Sequence variants of a minibinder against a bacterial DUF72 protein

A loop tyrosine, with several binder side chains gathered around it, is the landmark of this site on a bacterial DUF72 domain-containing protein. The binder is a helical miniprotein of 91 residues. All structures and binding changes here are computed predictions, not measurements.

Target sequence: MRPTGSAGEARRARLTAPPRPVDARRNFMTSSTSPERHSQARPIHTGCAGWALSSRVAGRFPSDGSHLERYARVFSSVEINSSFYRPHQPKTYARWAASTPDAFRFSVKLPRRISHELRLRDADAALIEFLAQVESLKEKLGCLLLQLPPSLALDEGAARRFFSLLRSATETPVVCEPRHATWFSEAGAATLREAGIGCVRADPPPVADAQPIGDPRISYFRLHGSPRIYESAYDAPFIDALAARLTEARRAGSEAWCIFDNTARGEAIPNALMLTAKLQTAHR

Starting binder: SDDEEDRALNARMRRIFEEGLLDALFEEFLEKRAAATTKEEATELVRELAMKVFGDEAITRGILRDFPDPDSAARAVMNLGRELFGQADDA

Computed backbone of the complex, before any changes:
Amino acid sequence: MRPTGSAGEARRARLTAPPRPVDARRNFMTSSTSPERHSQARPIHTGCAGWALSSRVAGRFPSDGSHLERYARVFSSVEINSSFYRPHQPKTYARWAASTPDAFRFSVKLPRRISHELRLRDADAALIEFLAQVESLKEKLGCLLLQLPPSLALDEGAARRFFSLLRSATETPVVCEPRHATWFSEAGAATLREAGIGCVRADPPPVADAQPIGDPRISYFRLHGSPRIYESAYDAPFIDALAARLTEARRAGSEAWCIFDNTARGEAIPNALMLTAKLQTAHR
Amino acid sequence: SDDEEDRALNARMRRIFEEGLLDALFEEFLEKRAAATTKEEATELVRELAMKVFGDEAITRGILRDFPDPDSAARAVMNLGRELFGQADDA
């Protein structure tokens, strides 16, 4: 339902949102309803961190076009992580969006400057600059990823101030991947949930036995590889279980994302191909 | 001259995208890692790898701080290096 292409105006426009009293339903699904339309299940956004197609996997993709064009004919989404290290110009994001099919969606990692250098403090200018860059993805900007360093303990005040700024500046879905144990507390869950921010479900988990709790309307799985982080491939039973978890998240009303980040020895794309095939056969 | 330097940079970025340089650096690291017998030796090998990939001391120190186990740190270098170079735009 809802505006996918050019119509980001209804949900992205907190900065330009119209007065709301007459239409003020605080239901993230309300603007999509209109009855007829679209009774198909929400997509499960699957893909990898990046779209590099090594020679080992290149034959599994169409042979013409750029790597991103070829990648996007097979996968429905990608996580852009180079944004963590350096800004990209708006025209670069626009070109990436133009290289993909209409239903393709990007997740974009926030810059290291915000999460790792400023540690969420005094980040107003850096955040506004970043958001202005990624806005050129338009309706294909599907999610923002805020990954925190393992040394960043929860400071509720700083976190709430940063999340309030973020929510005033964008209605794009946001997920946070904390890596310090204090975020996996009742206070951490409340801080994320109150701001409408999902909590990344990472494998391996950054904290033993932690439950990643945030805004339940988005479920974002990040697979870093286990037992050798960033390197290990996942086996078929794991991928079967993962497919079931993603399908259940969608049935329960969550927007589901799954990104393979086990790229150190090139296992992310094979694993994402396995998951994609599994999800397609389950859709009967 | 500036055009020649830009073309050389773009050619380097394309080669890195195809993984040849990153893979070669990682294999060299693995050979040396197999001969290292102390954590200090392995950590120094990771520092060298990270400097070859990123050319940036602050990034290197951050990785070593965030991943105290040298083998995990080396894999993090490769993962993060693919983020930097694997999404580079030729424009």
């Amino acid at each position: 339902m809802r505006p996918t292409g050019s119509a980001g105006e209804a949900r992205r426009a907190r900065l330009t949102a119209p007065p709301r009293p007459v239409d003020a339903r605080r239901n993230f699904m309300t603007s999509s309803t209109s009855p007829e339309r679209h009774s198909q299940a929400r997509p499960i956004h699957t893909g990898c961190a990046g779209w590099a197609l090594s020679s080992r996997v290149a034959g599994r993709f169409p042979s013409d076009g750029s790597h991103l064009e070829r990648y996007a004919r097979v996968f429905s989404s990608v996580e852009i992580n180079s944004s963590f290290y350096r800004p990209h110009q708006p025209k670069t994001y626009a070109r990436w969006a133009a290289s993909t099919p209409d239903a393709f969606r990007f997740s974009v990692k926030l810059p290291r400057r915000i999460s790792h250098e400023l540690r969420l403090r005094d980040a107003d200018a850096a955040l506004i600059e970043f958001l202005a860059q990624v806005e050129s993805l338009k309706e294909k900007l599907g999610c923002l990823l805020l990954q925190l360093p393992p040394s960043l303990a929860l400071d509720e005040g700083a976190a709430r101030r940063f999340f309030s700024l973020l929510r005033s500046a964008t209605e794009t879905p946001v997920v946070c991947e904390p890596r310090h144990a204090t975020w996996f507390s009742e206070a951490g869950a409340a801080t994320l949930r109150e701001a409408g921010i999902g909590c990344v479900r990472a494998d391996p988990p950054p904290v033993a036995d932690a439950q990643p709790i945030g805004d339940p309307r988005i479920s974002y799985f990040r697979l870093h590889g286990s037992p050798r982080i960033y390197e290990s491939a996942y086996d078929a039973p794991f991928i079967d279980a993962l497919a079931a978890r993603l399908t259940e998240a969608r049935r329960a009303g969550s927007e589901a994302w799954c990104i393979f980040d086990n790229t150190a020895r090139g296992e992310a794309i094979p694993n994402a191909l396995m998951l994609t095939a599994k999800l397609q056969t389950a859709h009967r | 001259s500036d055009d020649e330097e830009d073309r050389a940079l773009n050619a380097r970025m394309r080669r890195i995208f195809e993984e040849g340089l990153l893979d070669a650096l990682f294999e060299e690291f693995l050979e040396k890692r197999a001969a290292a017998t102390t954590k200090e030796e392995a950590t120094e090998l990771v520092r060298e790898l990270a400097m070859k990939v990123f050319g940036d001391e602050a990034i290197t120190r951050g990785i070593l701080r965030d991943f105290p186990d040298p083998d995990s740190a080396a894999r993090a270098v490769m993962n993060l290096g693919r983020e930097l170079f694997g999404q580079a735009d030729d424009a």

Replacements are always in the binder, and each variant is compared with the parent sequence, the best design up to that point.

Variant 1. R75Y replaces a helix 5 arginine that lies against target Arg228, Tyr230 and Glu231 and hydrogen-bonds to the Ile229 backbone. Predicted affinity stands below that of the parent sequence. The tyrosine reaches target Ala264 but gives up Tyr230 and the backbone bond, which probably outweighs any relief of charge repulsion with Arg228.

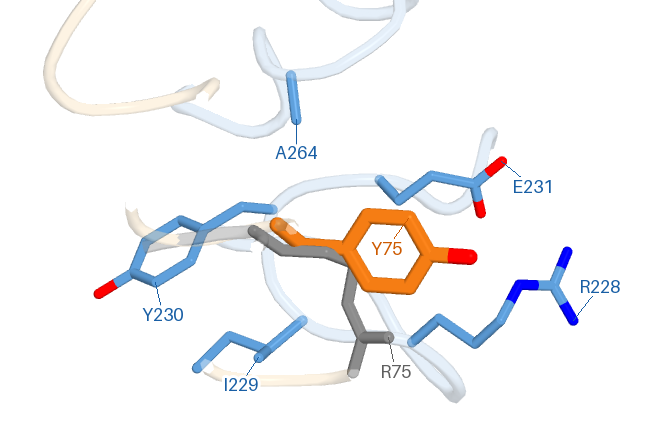
R75Y beside target Arg228, Tyr230 and Glu231, with the old side chain gray, the new one orange and target residues blue. Each close-up shows one of several predicted models, with close polar atoms joined by dashes; some don't hold up in repeat predictions, and the text doesn't count them.

Variant 2. M78K, E83R, Q87M and A88G all alter helix 5. Met78 touches target Ala264, Glu83 hydrogen-bonds to target Asn81, Gln87 bonds to the target backbone at Glu79, Asn81 and Ser82, and Ala88 has no regular partner. When these are introduced, predicted binding declines sharply. The binder cannot be placed reliably, so the loss of polar anchors is only a plausible cause.

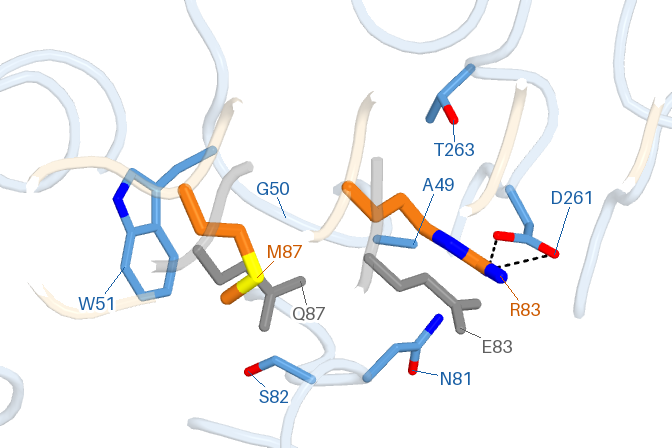
Q87M and E83R near target Trp51, Asn81 and Ser82.

Variant 3. E27Y, R75D, E83Y and Q87I replace binder Glu27, which forms a salt bridge with target Arg265, and the hydrogen-bonding Arg75, Glu83 and Gln87. Where these are made, modelled affinity falls steeply. No trustworthy arrangement emerges, and the blame cannot be divided among the replacements.

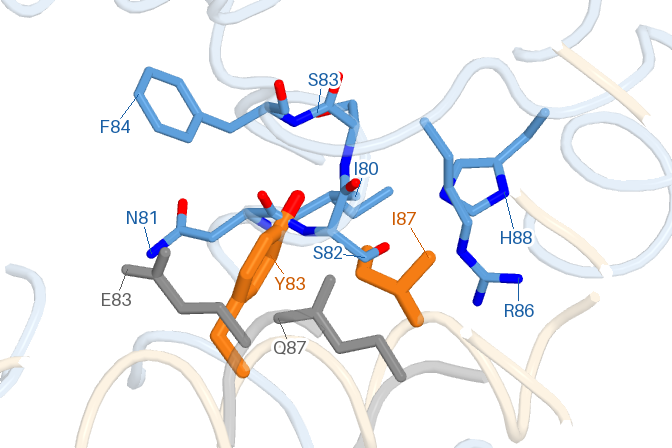
Q87I and E83Y, laid onto the parent's pose, near target Asn81, Ser82 and Phe84.

Variant 4. F54L shortens a helix 3 residue resting on target Tyr85, and G62A adds a methyl group at a helix 4 position without a stable contact. Predicted binding comes out weaker than for the parent sequence. Neither new residue engages the target, and the binder sits differently, perhaps because its own helices pack differently.

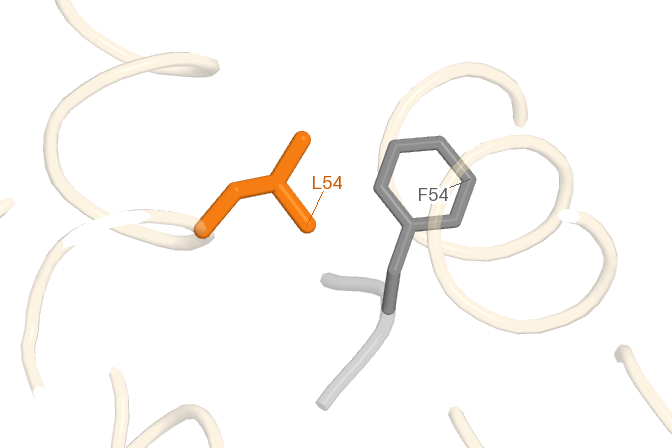
F54L, with the old binder laid onto the new pose and no target residue near enough to draw.

Variant 5. F54Y adds a hydroxyl to the ring touching target Tyr85, while M78K puts a charge where methionine meets target Ala264. Computed affinity stands far below that of the parent sequence, with no dependable docking. Binder Lys78, shared with variant 2, is a suspect, although neither variant isolates it.

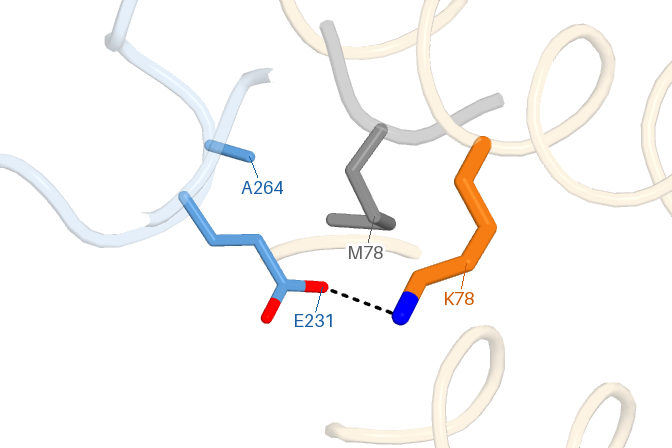
M78K near target Glu231 and Ala264.

Variant 6. F26Y alters a helix 2 ring lying on target Arg265, and M78V shortens the side chain on target Ala264. When both are introduced, predicted binding improves, and they are carried forward. Both contacts survive and Tyr26 adds a hydrogen bond to target Glu231, though binder Phe54 leaves target Tyr85. The new bond is an attractive explanation, but valine may contribute.

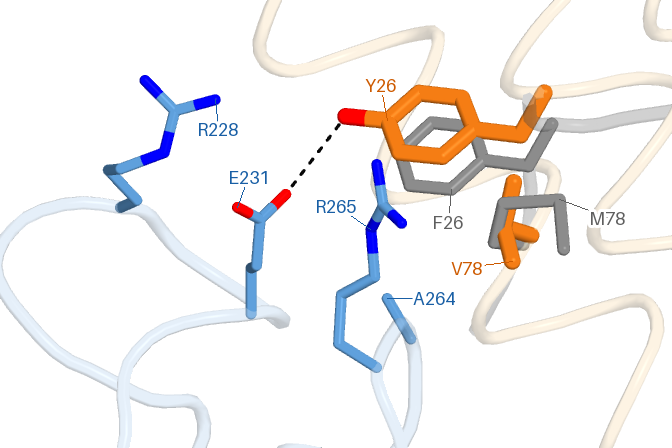
F26Y and M78V with target Glu231, Ala264 and Arg265.

Variant 7. N79D and L80F sit midway along helix 5. Asn79 touches target Tyr230 and hydrogen-bonds to Asp261 and Thr263, while Leu80 leans on target Tyr85. Here, expected affinity drops a long way. Asp79 keeps target Thr263 but loses Asp261 and Tyr230, and Phe80 contacts target Ser82 and Tyr85. Repulsion between the aspartates seems likely, though the bulkier ring may also matter.

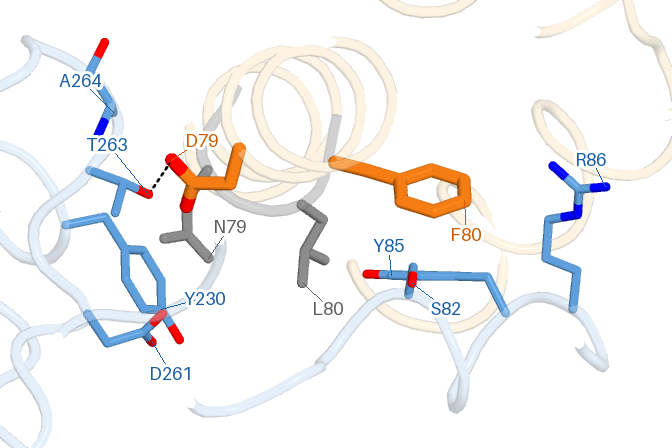
N79D and L80F among target Tyr85, Tyr230, Asp261 and Thr263.

Variant 8. D23N and A58E accompany the same N79D and L80F. Binder Asp23 has no consistent partner, and Ala58 only grazes target Arg112. Modelled binding comes out much weaker than for the parent sequence. The complex is too uncertain to read, but the additions evidently fail to compensate for the pair.

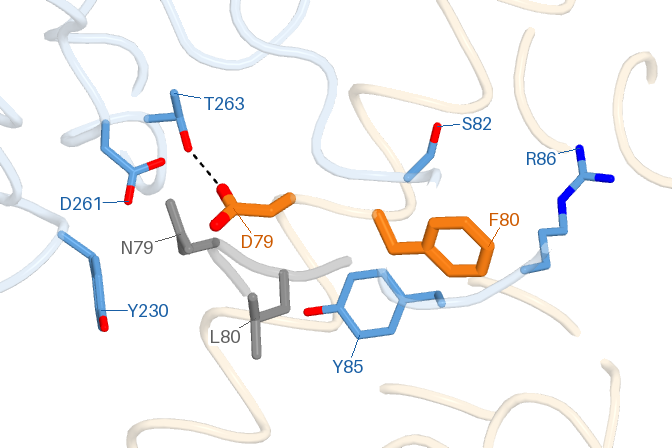
N79D and L80F near target Ser82, Tyr85 and Asp261.

Variant 9. R75Y returns with Q87L, replacing the arginine along target residues 228 to 231 and the glutamine bonded to the backbone around target Asn81. Predicted affinity stands below that of the parent sequence. Tyr75 finds target Tyr230 and Asp261, and Leu87 settles against target Trp51 and Trp96. These contacts apparently do not repay the lost backbone hydrogen bonds.

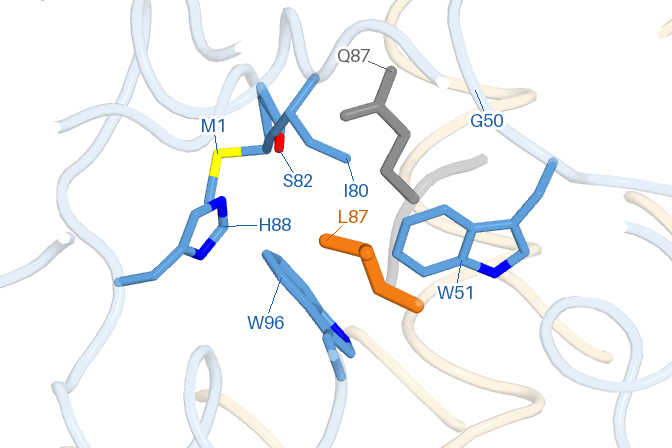
Q87L beside target Trp51, Ser82 and Trp96.

Variant 10. V78R exchanges the valine on target Ala264 for a long, positive side chain. When it is introduced, computed binding declines sharply. Arg78 bonds to the Ala264 backbone but crowds target Arg265, and binder Asn79 loses a bond to target Asp261. Like-charge repulsion is the probable cause, and would fit both lysine variants too.

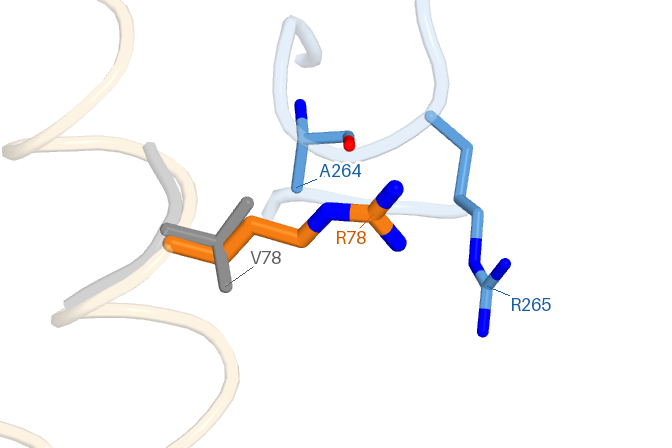
V78R with target Ala264 and Arg265.

Variant 11. D89M, near the end of helix 5, replaces an aspartate that touches target His67 and bonds to its backbone. Where it is made, predicted affinity climbs substantially, and Met89 joins the parent sequence. Methionine lies against His67, binder Asp90 gains contacts with target Ser66 and Leu68, and binder Phe17 reaches target Ser54. A nonpolar side chain may seat this helix end better.

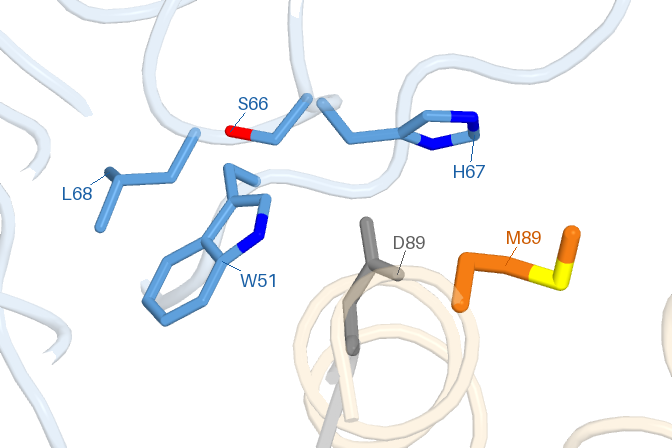
D89M beside target Ser66, His67 and Leu68.

Variant 12. V78M restores methionine opposite target Ala264, and N79Q lengthens the amide bonded to target Asp261 and Thr263. Predicted binding comes out about equal to that of the parent sequence. Met78 still touches target Ala264 and Gln79 still bonds to target Asp261, suggesting that both positions tolerate extra length when the chemistry is conserved.

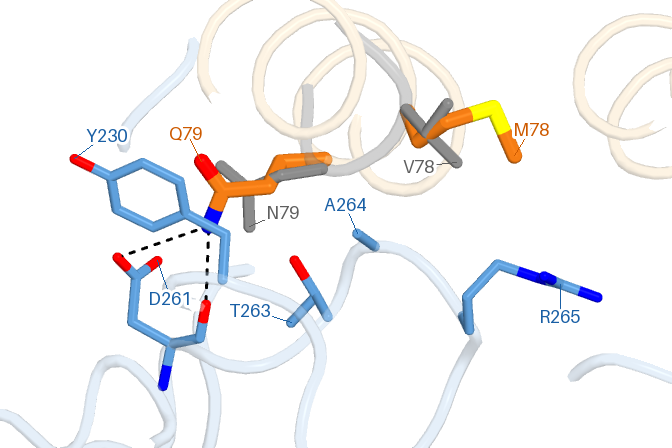
N79Q and V78M with target Tyr230, Asp261 and Ala264.

Variant 13. N79Q is now paired with D90S, replacing an aspartate that hydrogen-bonds to target Trp51, Arg95 and the His67 and Leu68 backbone. Modelled affinity stands level with that of the parent sequence. Serine keeps the Trp51 and Leu68 bonds, and binder helix 1 picks up target Gln89, possibly offsetting contacts lost along helix 5.

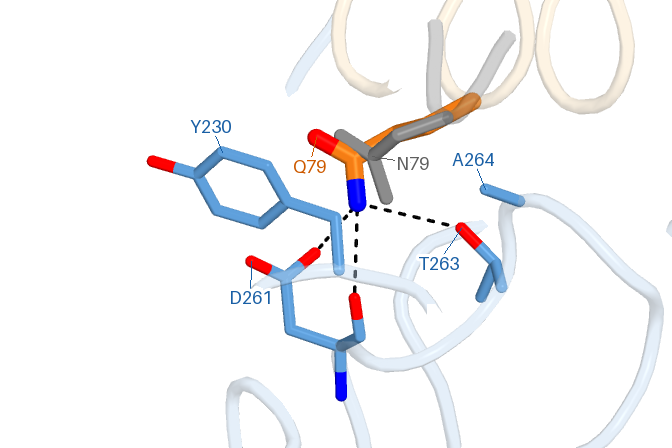
N79Q near target Tyr230, Asp261 and Thr263.

Variant 14. D2L, E83Q, G86N and D90E come together. Binder Asp2 skims the loop around target Arg86, Glu83 bonds to the backbone of target Asn81 and Ser82, and Gly86 and Asp90 both bond to target Trp51. When these are introduced, expected binding declines. Leu2 makes no lasting contact, Gln83 turns toward target Asp261 and Thr263, and Asn86 and Glu90 press on Trp51 while binder Gln87 leaves it. Crowding around the tryptophan is one possible cause.

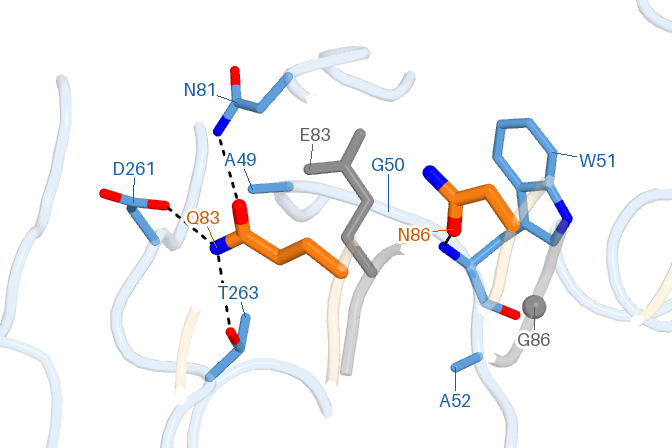
E83Q and G86N among target Trp51, Asn81 and Asp261.

Variant 15. N79Q alone extends the amide facing target Tyr230, Asp261 and Thr263. Predicted affinity is preserved, and the parent sequence stays unchanged. Glutamine retains Tyr230 and Asp261, which is apparently enough. Read with variant 12, this suggests that methionine and valine serve about equally at binder position 78.

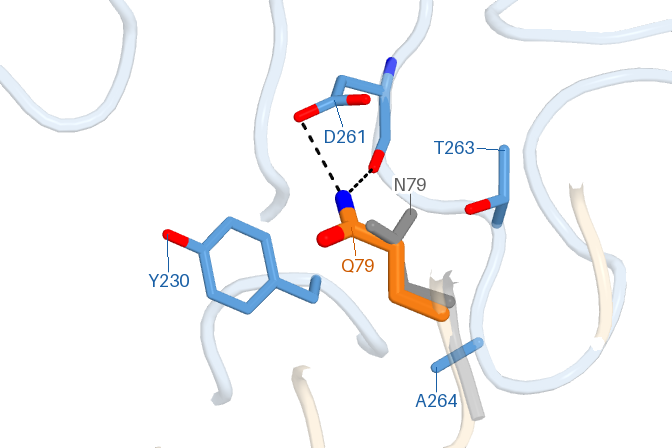
N79Q with target Tyr230, Asp261 and Ala264.

Variant 16. S72V and F85I are combined with N79Q and D90S. Binder Ser72 only brushes target Ile229 and Tyr230, and binder Phe85 has no persistent contact. Computed binding comes out stronger than for the parent sequence, and all four are kept. Val72 packs against Ile229 and Tyr230, whereas Ile85 scarcely reaches target Ala52. Since the other pair is neutral in variant 13, the gain appears to need S72V, F85I or both, with valine's nonpolar contact the more visible explanation.

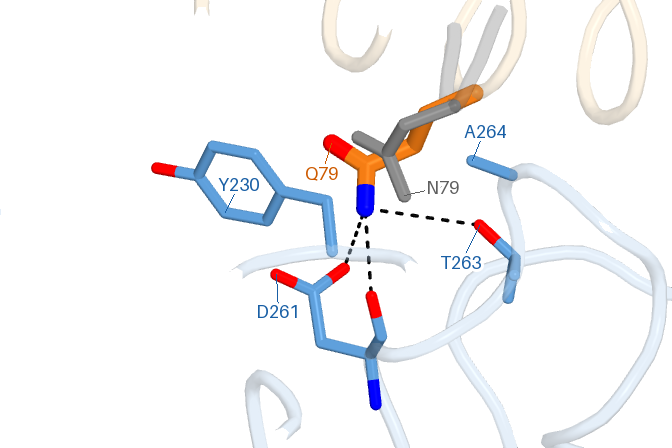
N79Q beside target Tyr230, Asp261 and Thr263.

The best design overall is variant 16, carrying F26Y, S72V, M78V, N79Q, F85I, D89M and D90S. It is predicted to bind far better than the start, with a confidently modelled interface.

Final binder: SDDEEDRALNARMRRIFEEGLLDALYEEFLEKRAAATTKEEATELVRELAMKVFGDEAITRGILRDFPDPDVAARAVVQLGRELIGQAMSA

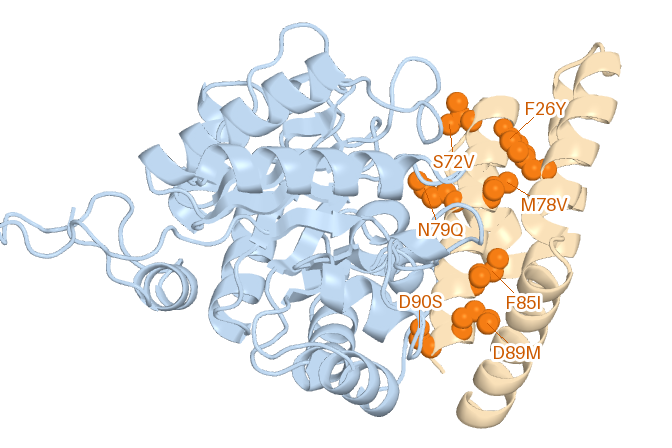
The final complex, with the target pale blue, the binder pale orange and side chains that differ from the start as orange spheres.

The predictions favor a binder whose helix 5 carries the interface through hydrogen bonds, many to the target's backbone. That means Arg75 against target Ile229, a neutral amide at 79 for target Asp261, and Glu83 and Gln87 beside target Ser82, although those last two are only ever changed alongside other positions. Nonpolar side chains fit between and beyond them: methionine at 89 on target His67, the clearest single gain, valine or methionine at 78 on target Ala264, and probably valine at 72 by target Tyr230. Serine or aspartate at 90 bonds to target Trp51, while Tyr26 and Glu27 of helix 2 engage target Glu231 and Arg265.

The predictions disfavor positive charge at binder position 78 and tyrosine at 75. Less certainly, because the evidence comes from combined replacements, they also disfavor aspartate at 79 with phenylalanine at 80, nonpolar residues at 87, and added bulk around target Trp51.